The target is the bifunctional DNA primase/polymerase from an unclassified Mesorhizobium, possibly a single domain of it.

Target sequence: MMNMLDGALLLATEHKFRVLPVKPPAWGGPSIGKVPLIKDWVRLATTNADQIEKWWSQWPDANIGIATGKESGIFVLDVDVATGGLESAQQLFRQSAWPKVPIVRTGSGGLHFYFGYDGSFPLRNSASELAPGLDVRCEGGYVVAPPSLHASGTRYEWTN

Starting minibinder sequence: MDKESRNAFLDIIKEILKEYGYDVDPKKKSSEELKEIVKKVKKEFPEKSKNDVGFKLLALIFL

All structures and outcomes here are computed predictions, and none has been confirmed by experiment.

## Mutant 1

Problem: Up, down or flat: how do the binder edits F9W, I61V and F62L affect predicted binding?

Solution: Down, so the starting sequence remains the working design. All three original side chains rest against target F121. Afterwards, position 9 trades it for target L92, position 61 shifts to target L123, and position 62 only grazes it. Uncovering this aromatic ring may be the cost.

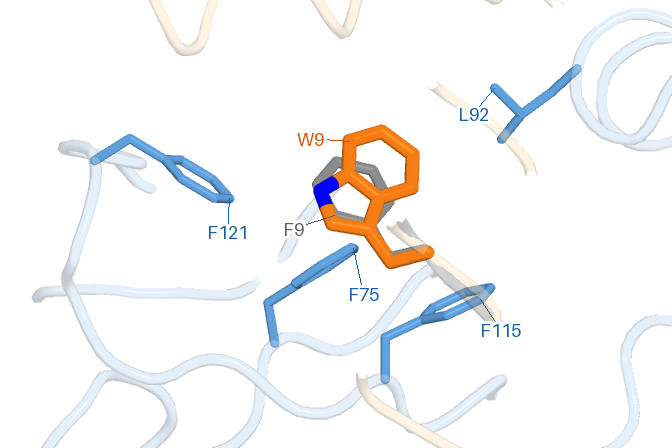
F9W beside target F75, L92, F115 and F121, with the old side chain gray, the new one orange and target residues blue. The close-ups each come from a single predicted structure, whose polar contacts are dashed; the discussion ignores those that don't recur across predictions.

## Mutant 2

Problem: If I12L, S31A and S49A go into the binder, is the modelled complex more or less stable?

Solution: More stable, and all three join the working design. Binder A31 settles against target F121, as do binder L10 and I13. This nonpolar cover may outweigh position 12 losing target F93 and F115. Position 49 has no lasting contact, and no single edit can be credited.

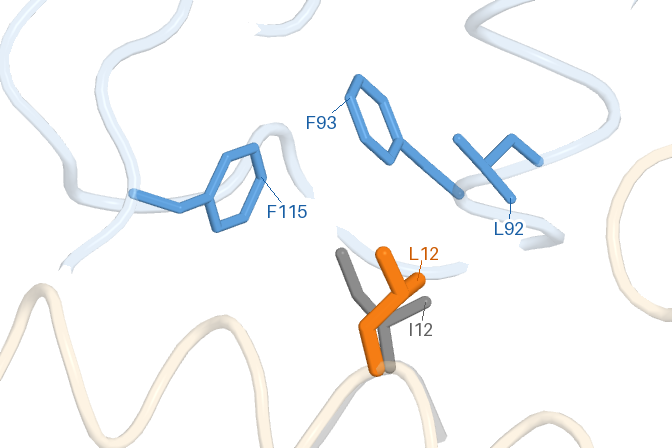
I12L beside target L92, F93 and F115.

## Mutant 3

Problem: What happens to binding with S5I, A31T and L60T?

Solution: It is predicted to fall sharply. Binder I5 gains nonpolar contacts, and T31 adds a hydrogen bond to the backbone of target S120. However, binder L60 lies against target L123, S126 and V136, and the shorter, polar threonine hardly reaches the surface, a plausible source of the loss.

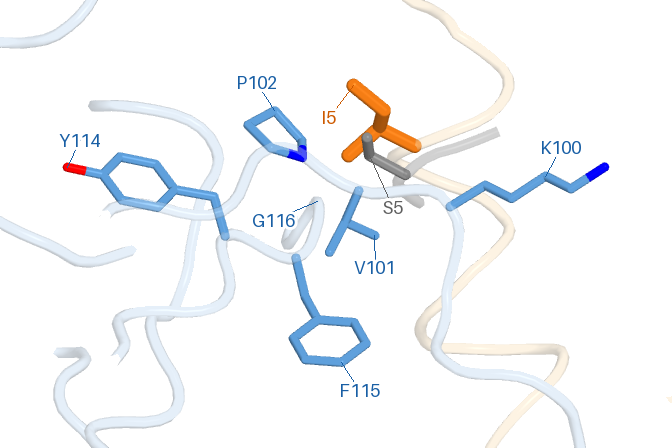
S5I near target V101, P102, F115 and G116.

## Mutant 4

Problem: Is R6K with L60S a predicted upgrade over the working design?

Solution: No, it is a downgrade. Binder K6 forms a salt bridge with target D118, but serine at 60 only brushes target L123 and R124. The ion pair apparently cannot make up for the lost leucine packing.

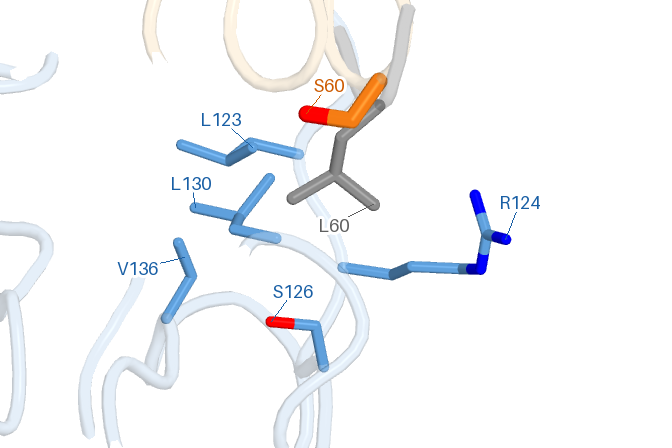
L60S among target L123, R124, S126 and V136.

## Mutant 5

Problem: Can S5V, D52Y and L60S be expected to benefit engagement of the target?

Solution: No, they are predicted to be highly detrimental. The binder cannot be placed reliably, so its new contacts are unknown. Removing both the leucine at 60 and the acid that pairs with target R94 may be responsible.

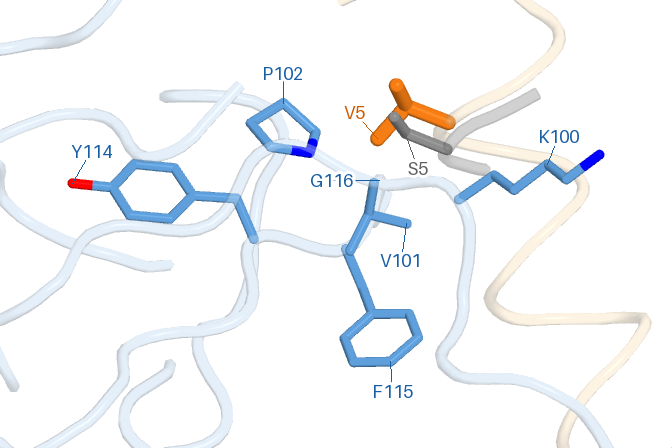
S5V with target V101, P102, F115 and G116.

## Mutant 6

Problem: Do M1Q, F9L and I13F favour or disfavour predicted binding?

Solution: They disfavour it. Glutamine at 1 gives up most of methionine's contact with target F17, I74, P102 and G116. Leucine at 9 keeps target F75 and F115, but positions 9 and 13 both lose target F121. Reduced hydrophobic burial is a likely cause.

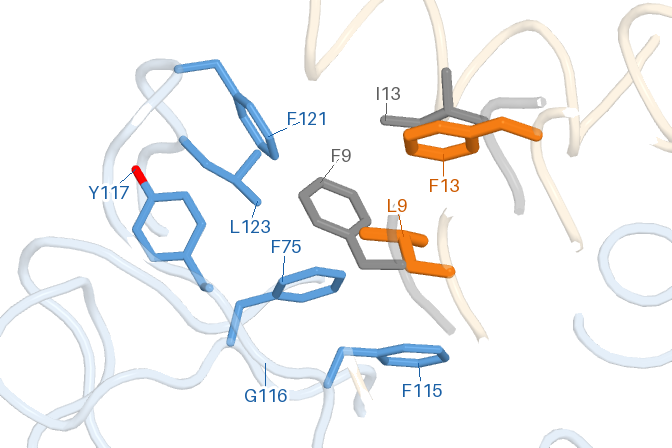
F9L and I13F near target F75, F115, Y117 and F121.

## Mutant 7

Problem: Up, down or flat: where do A8L and L57M take computed binding?

Solution: Down. Methionine at 57 keeps target L92 and L130 and adds F75 and V136, yet position 8 leaves target F115 for K100. Leucine may be too bulky for the spot where alanine meets the ring.

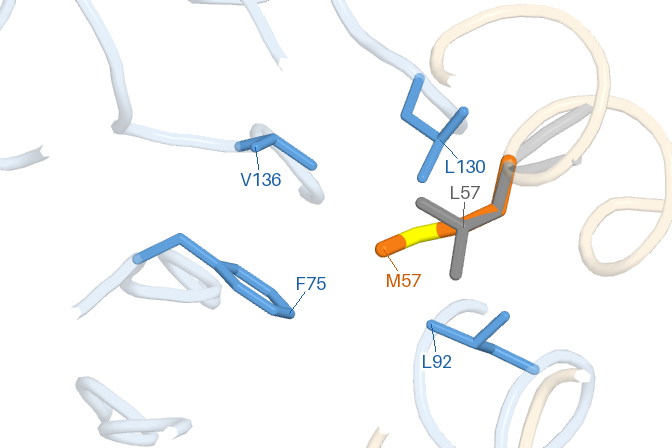
L57M among target F75, L92, L130 and V136.

## Mutant 8

Problem: With D2S and I61T, is the predicted complex more or less stable?

Solution: About equally stable, and the working design is unchanged. Position 2 has no persistent contact either way, and threonine at 61 meets target F121 as isoleucine does. A large hydrophobic side chain seems unnecessary there.

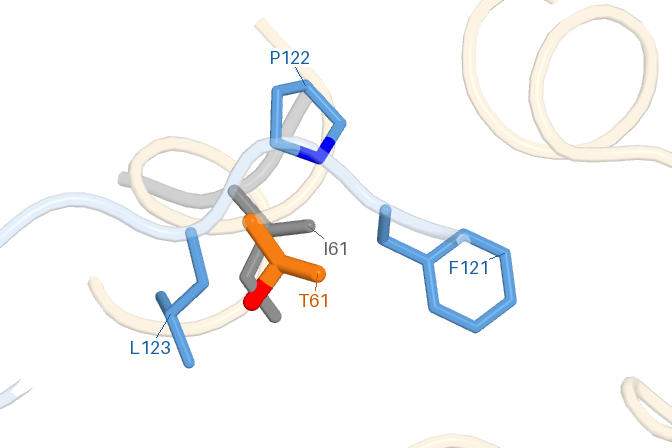
I61T beside target F121, P122 and L123.

## Mutant 9

Problem: What happens to binding in the K3E, I61A mutant?

Solution: It is predicted to rise, and both edits are kept. Position 3 holds no steady contact before or after, while alanine at 61 only skims target F121, P122 and L123. Binder L12 picks up target F93, but it also does so in mutant 8, so the contacts leave this gain unexplained.

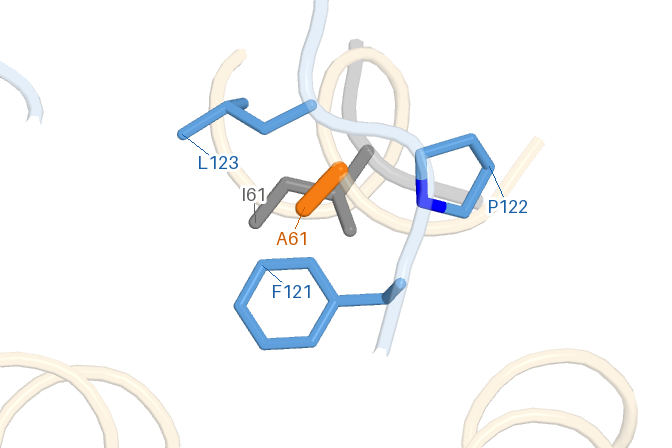
I61A beside target F121, P122 and L123.

## Mutant 10

Problem: Are S5T, I13V and D23E an upgrade for predicted binding?

Solution: Yes, and they enter the working design. Threonine at 5 keeps the backbone hydrogen bond with target G116 and adds contact with target P102, although binder M1 loses several contacts. Positions 13 and 23 have no steady partner on the target. Threonine's extra methyl may help, but it is not tested alone.

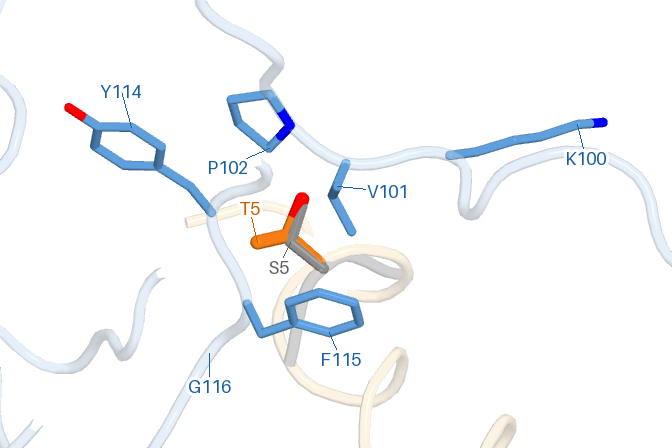
S5T near target P102, F115 and G116.

## Mutant 11

Problem: Can G54R, K56S and F62Q be regarded as beneficial for modelled binding?

Solution: No, they are strongly detrimental. Arginine at 54 reaches target L92 and R94, bringing two positive charges together, which probably repel. Serine at 56 still meets target L130, while glutamine at 62 leaves target F121 for P122, removing an aromatic pairing.

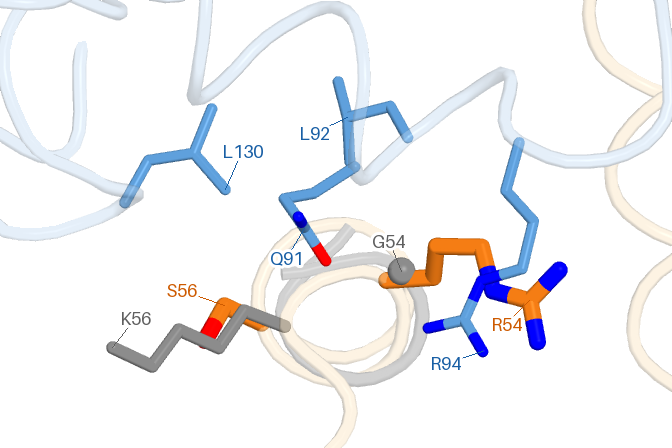
G54R and K56S near target L92, R94 and L130.

## Mutant 12

Problem: Are T5V and A8Q expected to favour binding or disfavour it?

Solution: They disfavour it heavily. Glutamine at 8 gains a hydrogen bond to the backbone of target K100, but position 5 loses its backbone bond with target G116. The larger residue at 8 may push the binder's first helix out of place.

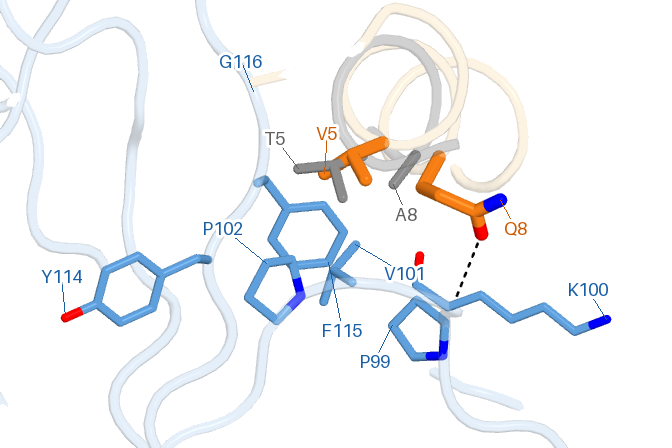
T5V and A8Q near target K100, V101, F115 and G116.

## Mutant 13

Problem: Up, down or flat: how does predicted binding respond to M1N, L60I and F62Y?

Solution: Down. Asparagine at 1 lets go of target G116, while tyrosine at 62 stays on target F121. Isoleucine at 60 exchanges target V136 for L130, suggesting that leucine's shape matters as well as its nonpolar character.

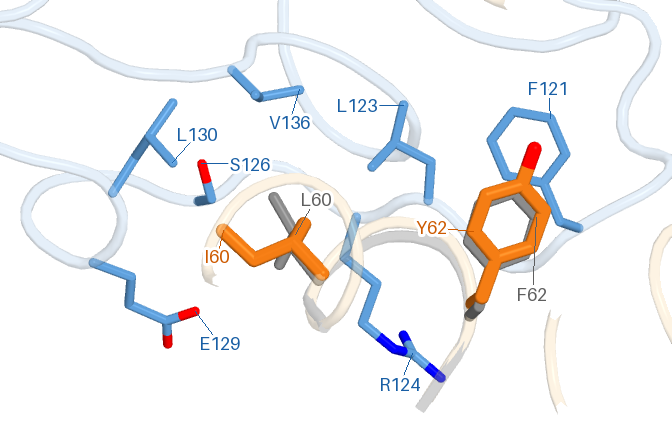
L60I and F62Y near target F121, L123, L130 and V136.

## Mutant 14

Problem: Do E4S and V53A make the modelled complex more or less stable?

Solution: Less stable. Position 4 swaps packing against target K100 for a hydrogen bond to its backbone. Valine at 53 covers target Q91, L92 and A131, whereas alanine makes only glancing contact and probably leaves this patch underfilled.

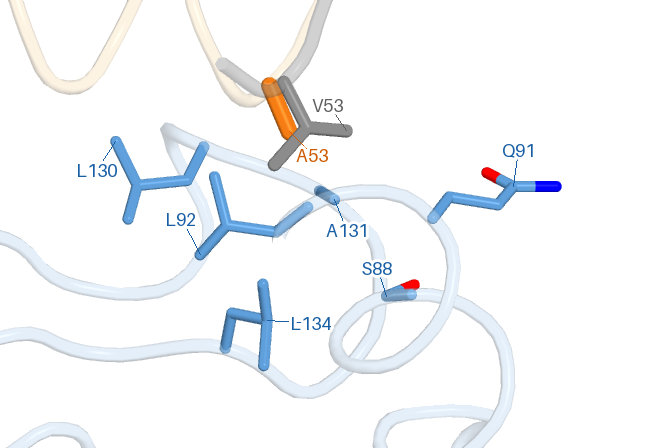
V53A among target Q91, L92, L130 and A131.

## Mutant 15

Problem: What happens to binding with E4Q, F9W and A61V?

Solution: It is expected to drop steeply. Glutamine at 4 scarcely reaches target K100. Positions 9 and 61 both leave target F121, for target F115 and L123 respectively. This echoes mutant 1, although tryptophan at 9 and valine at 61 come together both times and cannot be judged apart.

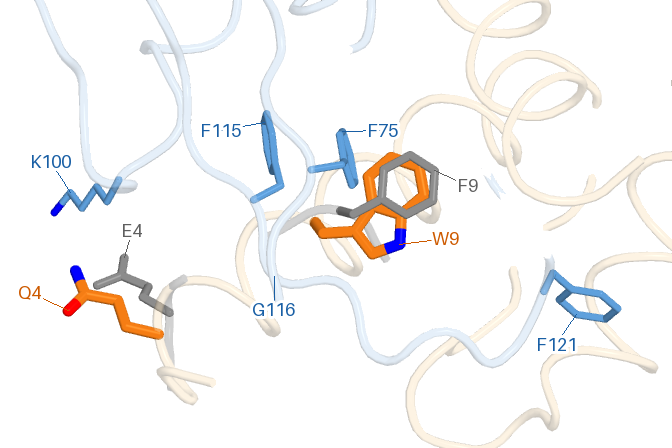
F9W and E4Q near target F75, K100, F115 and F121.

## Mutant 16

Problem: Is A8S with F9R a predicted upgrade over the working design?

Solution: No, it is a large downgrade. Serine at 8 adds a hydrogen bond to the backbone of target G116, and arginine at 9 adds a salt bridge with target D118. But the arginine still lies against target F75 and F121, a nonpolar setting that probably suits phenylalanine much better.

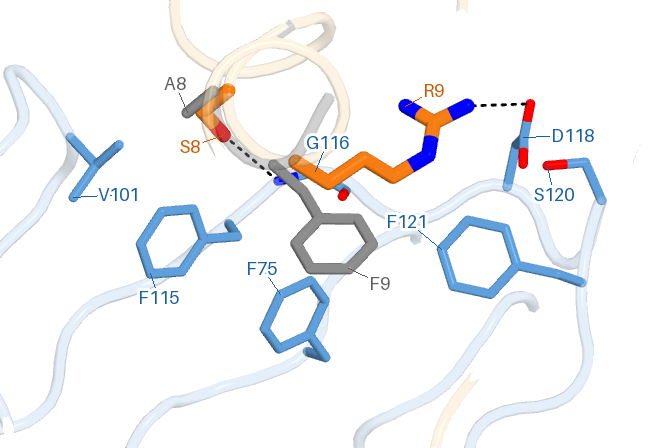
F9R and A8S near target F75, G116, D118 and F121.

## Mutant 17

Problem: Can A8L, I16L and K56Y be considered beneficial for predicted engagement?

Solution: No, they are very detrimental. Positions 16 and 56 keep their partners, but leucine at 8 moves from target F115 to K100 and V101, and binder E4 and T5 lose packing. As in mutant 7, crowding at 8 is a reasonable suspect.

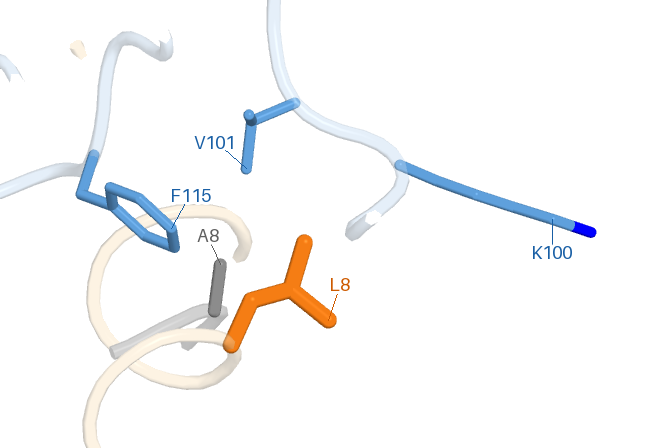
A8L beside target K100, V101 and F115.

## Mutant 18

Problem: Do E4S and T5A favour or disfavour computed binding?

Solution: They disfavour it. Serine at 4 has little contact with target K100, and alanine at 5 keeps the backbone bond with target G116 but trades target P102 for V101. Losing an acid near the lysine, or threonine's fit, could account for this.

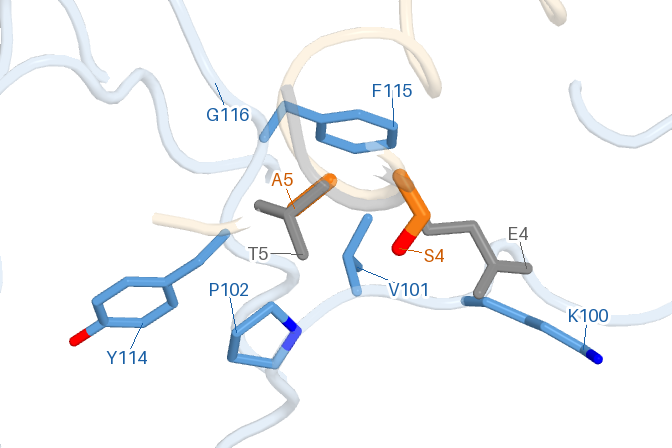
T5A and E4S near target K100, V101, P102 and G116.

## The final design

The best design is mutant 10, which carries K3E, S5T, I12L, I13V, D23E, S31A, S49A and I61A and is predicted to bind far better than the start.

Final sequence: MDEETRNAFLDLVKEILKEYGYEVDPKKKSAEELKEIVKKVKKEFPEKAKNDVGFKLLALAFL

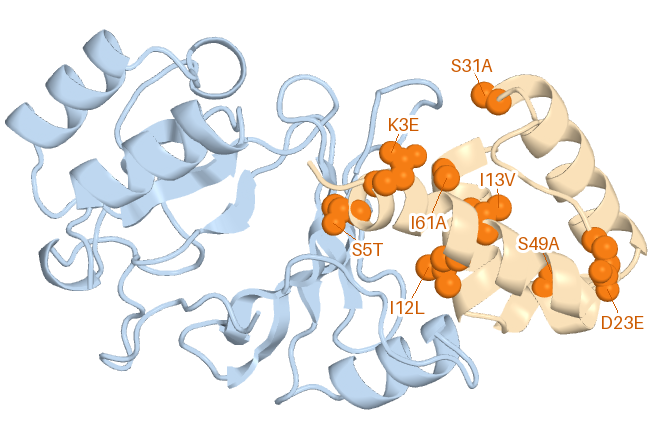
The final complex, with the target pale blue, the binder pale orange and side chains that differ from the start as orange spheres.

The predictions favour a closely fitted hydrophobic face built mainly from the binder's first and fourth helices, though grouped edits make each preference an inference. Binder F9 sits on target F75 and F121, and binder A31, A61 and F62 also meet the latter ring. Binder L12, V53 and L57 gather on target L92, while binder L60 reaches target L123 and V136.

Around this core, the favoured design has alanine at 8 against target F115, methionine at 1 on target G116, and threonine at 5 with its backbone bonded to that same glycine. Acids face the target's basic residues: binder E19 and D52 pair with target R94, and binder E4 lies by target K100.

The predictions argue against bulk at 8, replacing F9 or L60, shrinking V53, and placing a positive charge beside target R94. Added hydrogen bonds or salt bridges do not rescue the mutants that disturb the nonpolar core.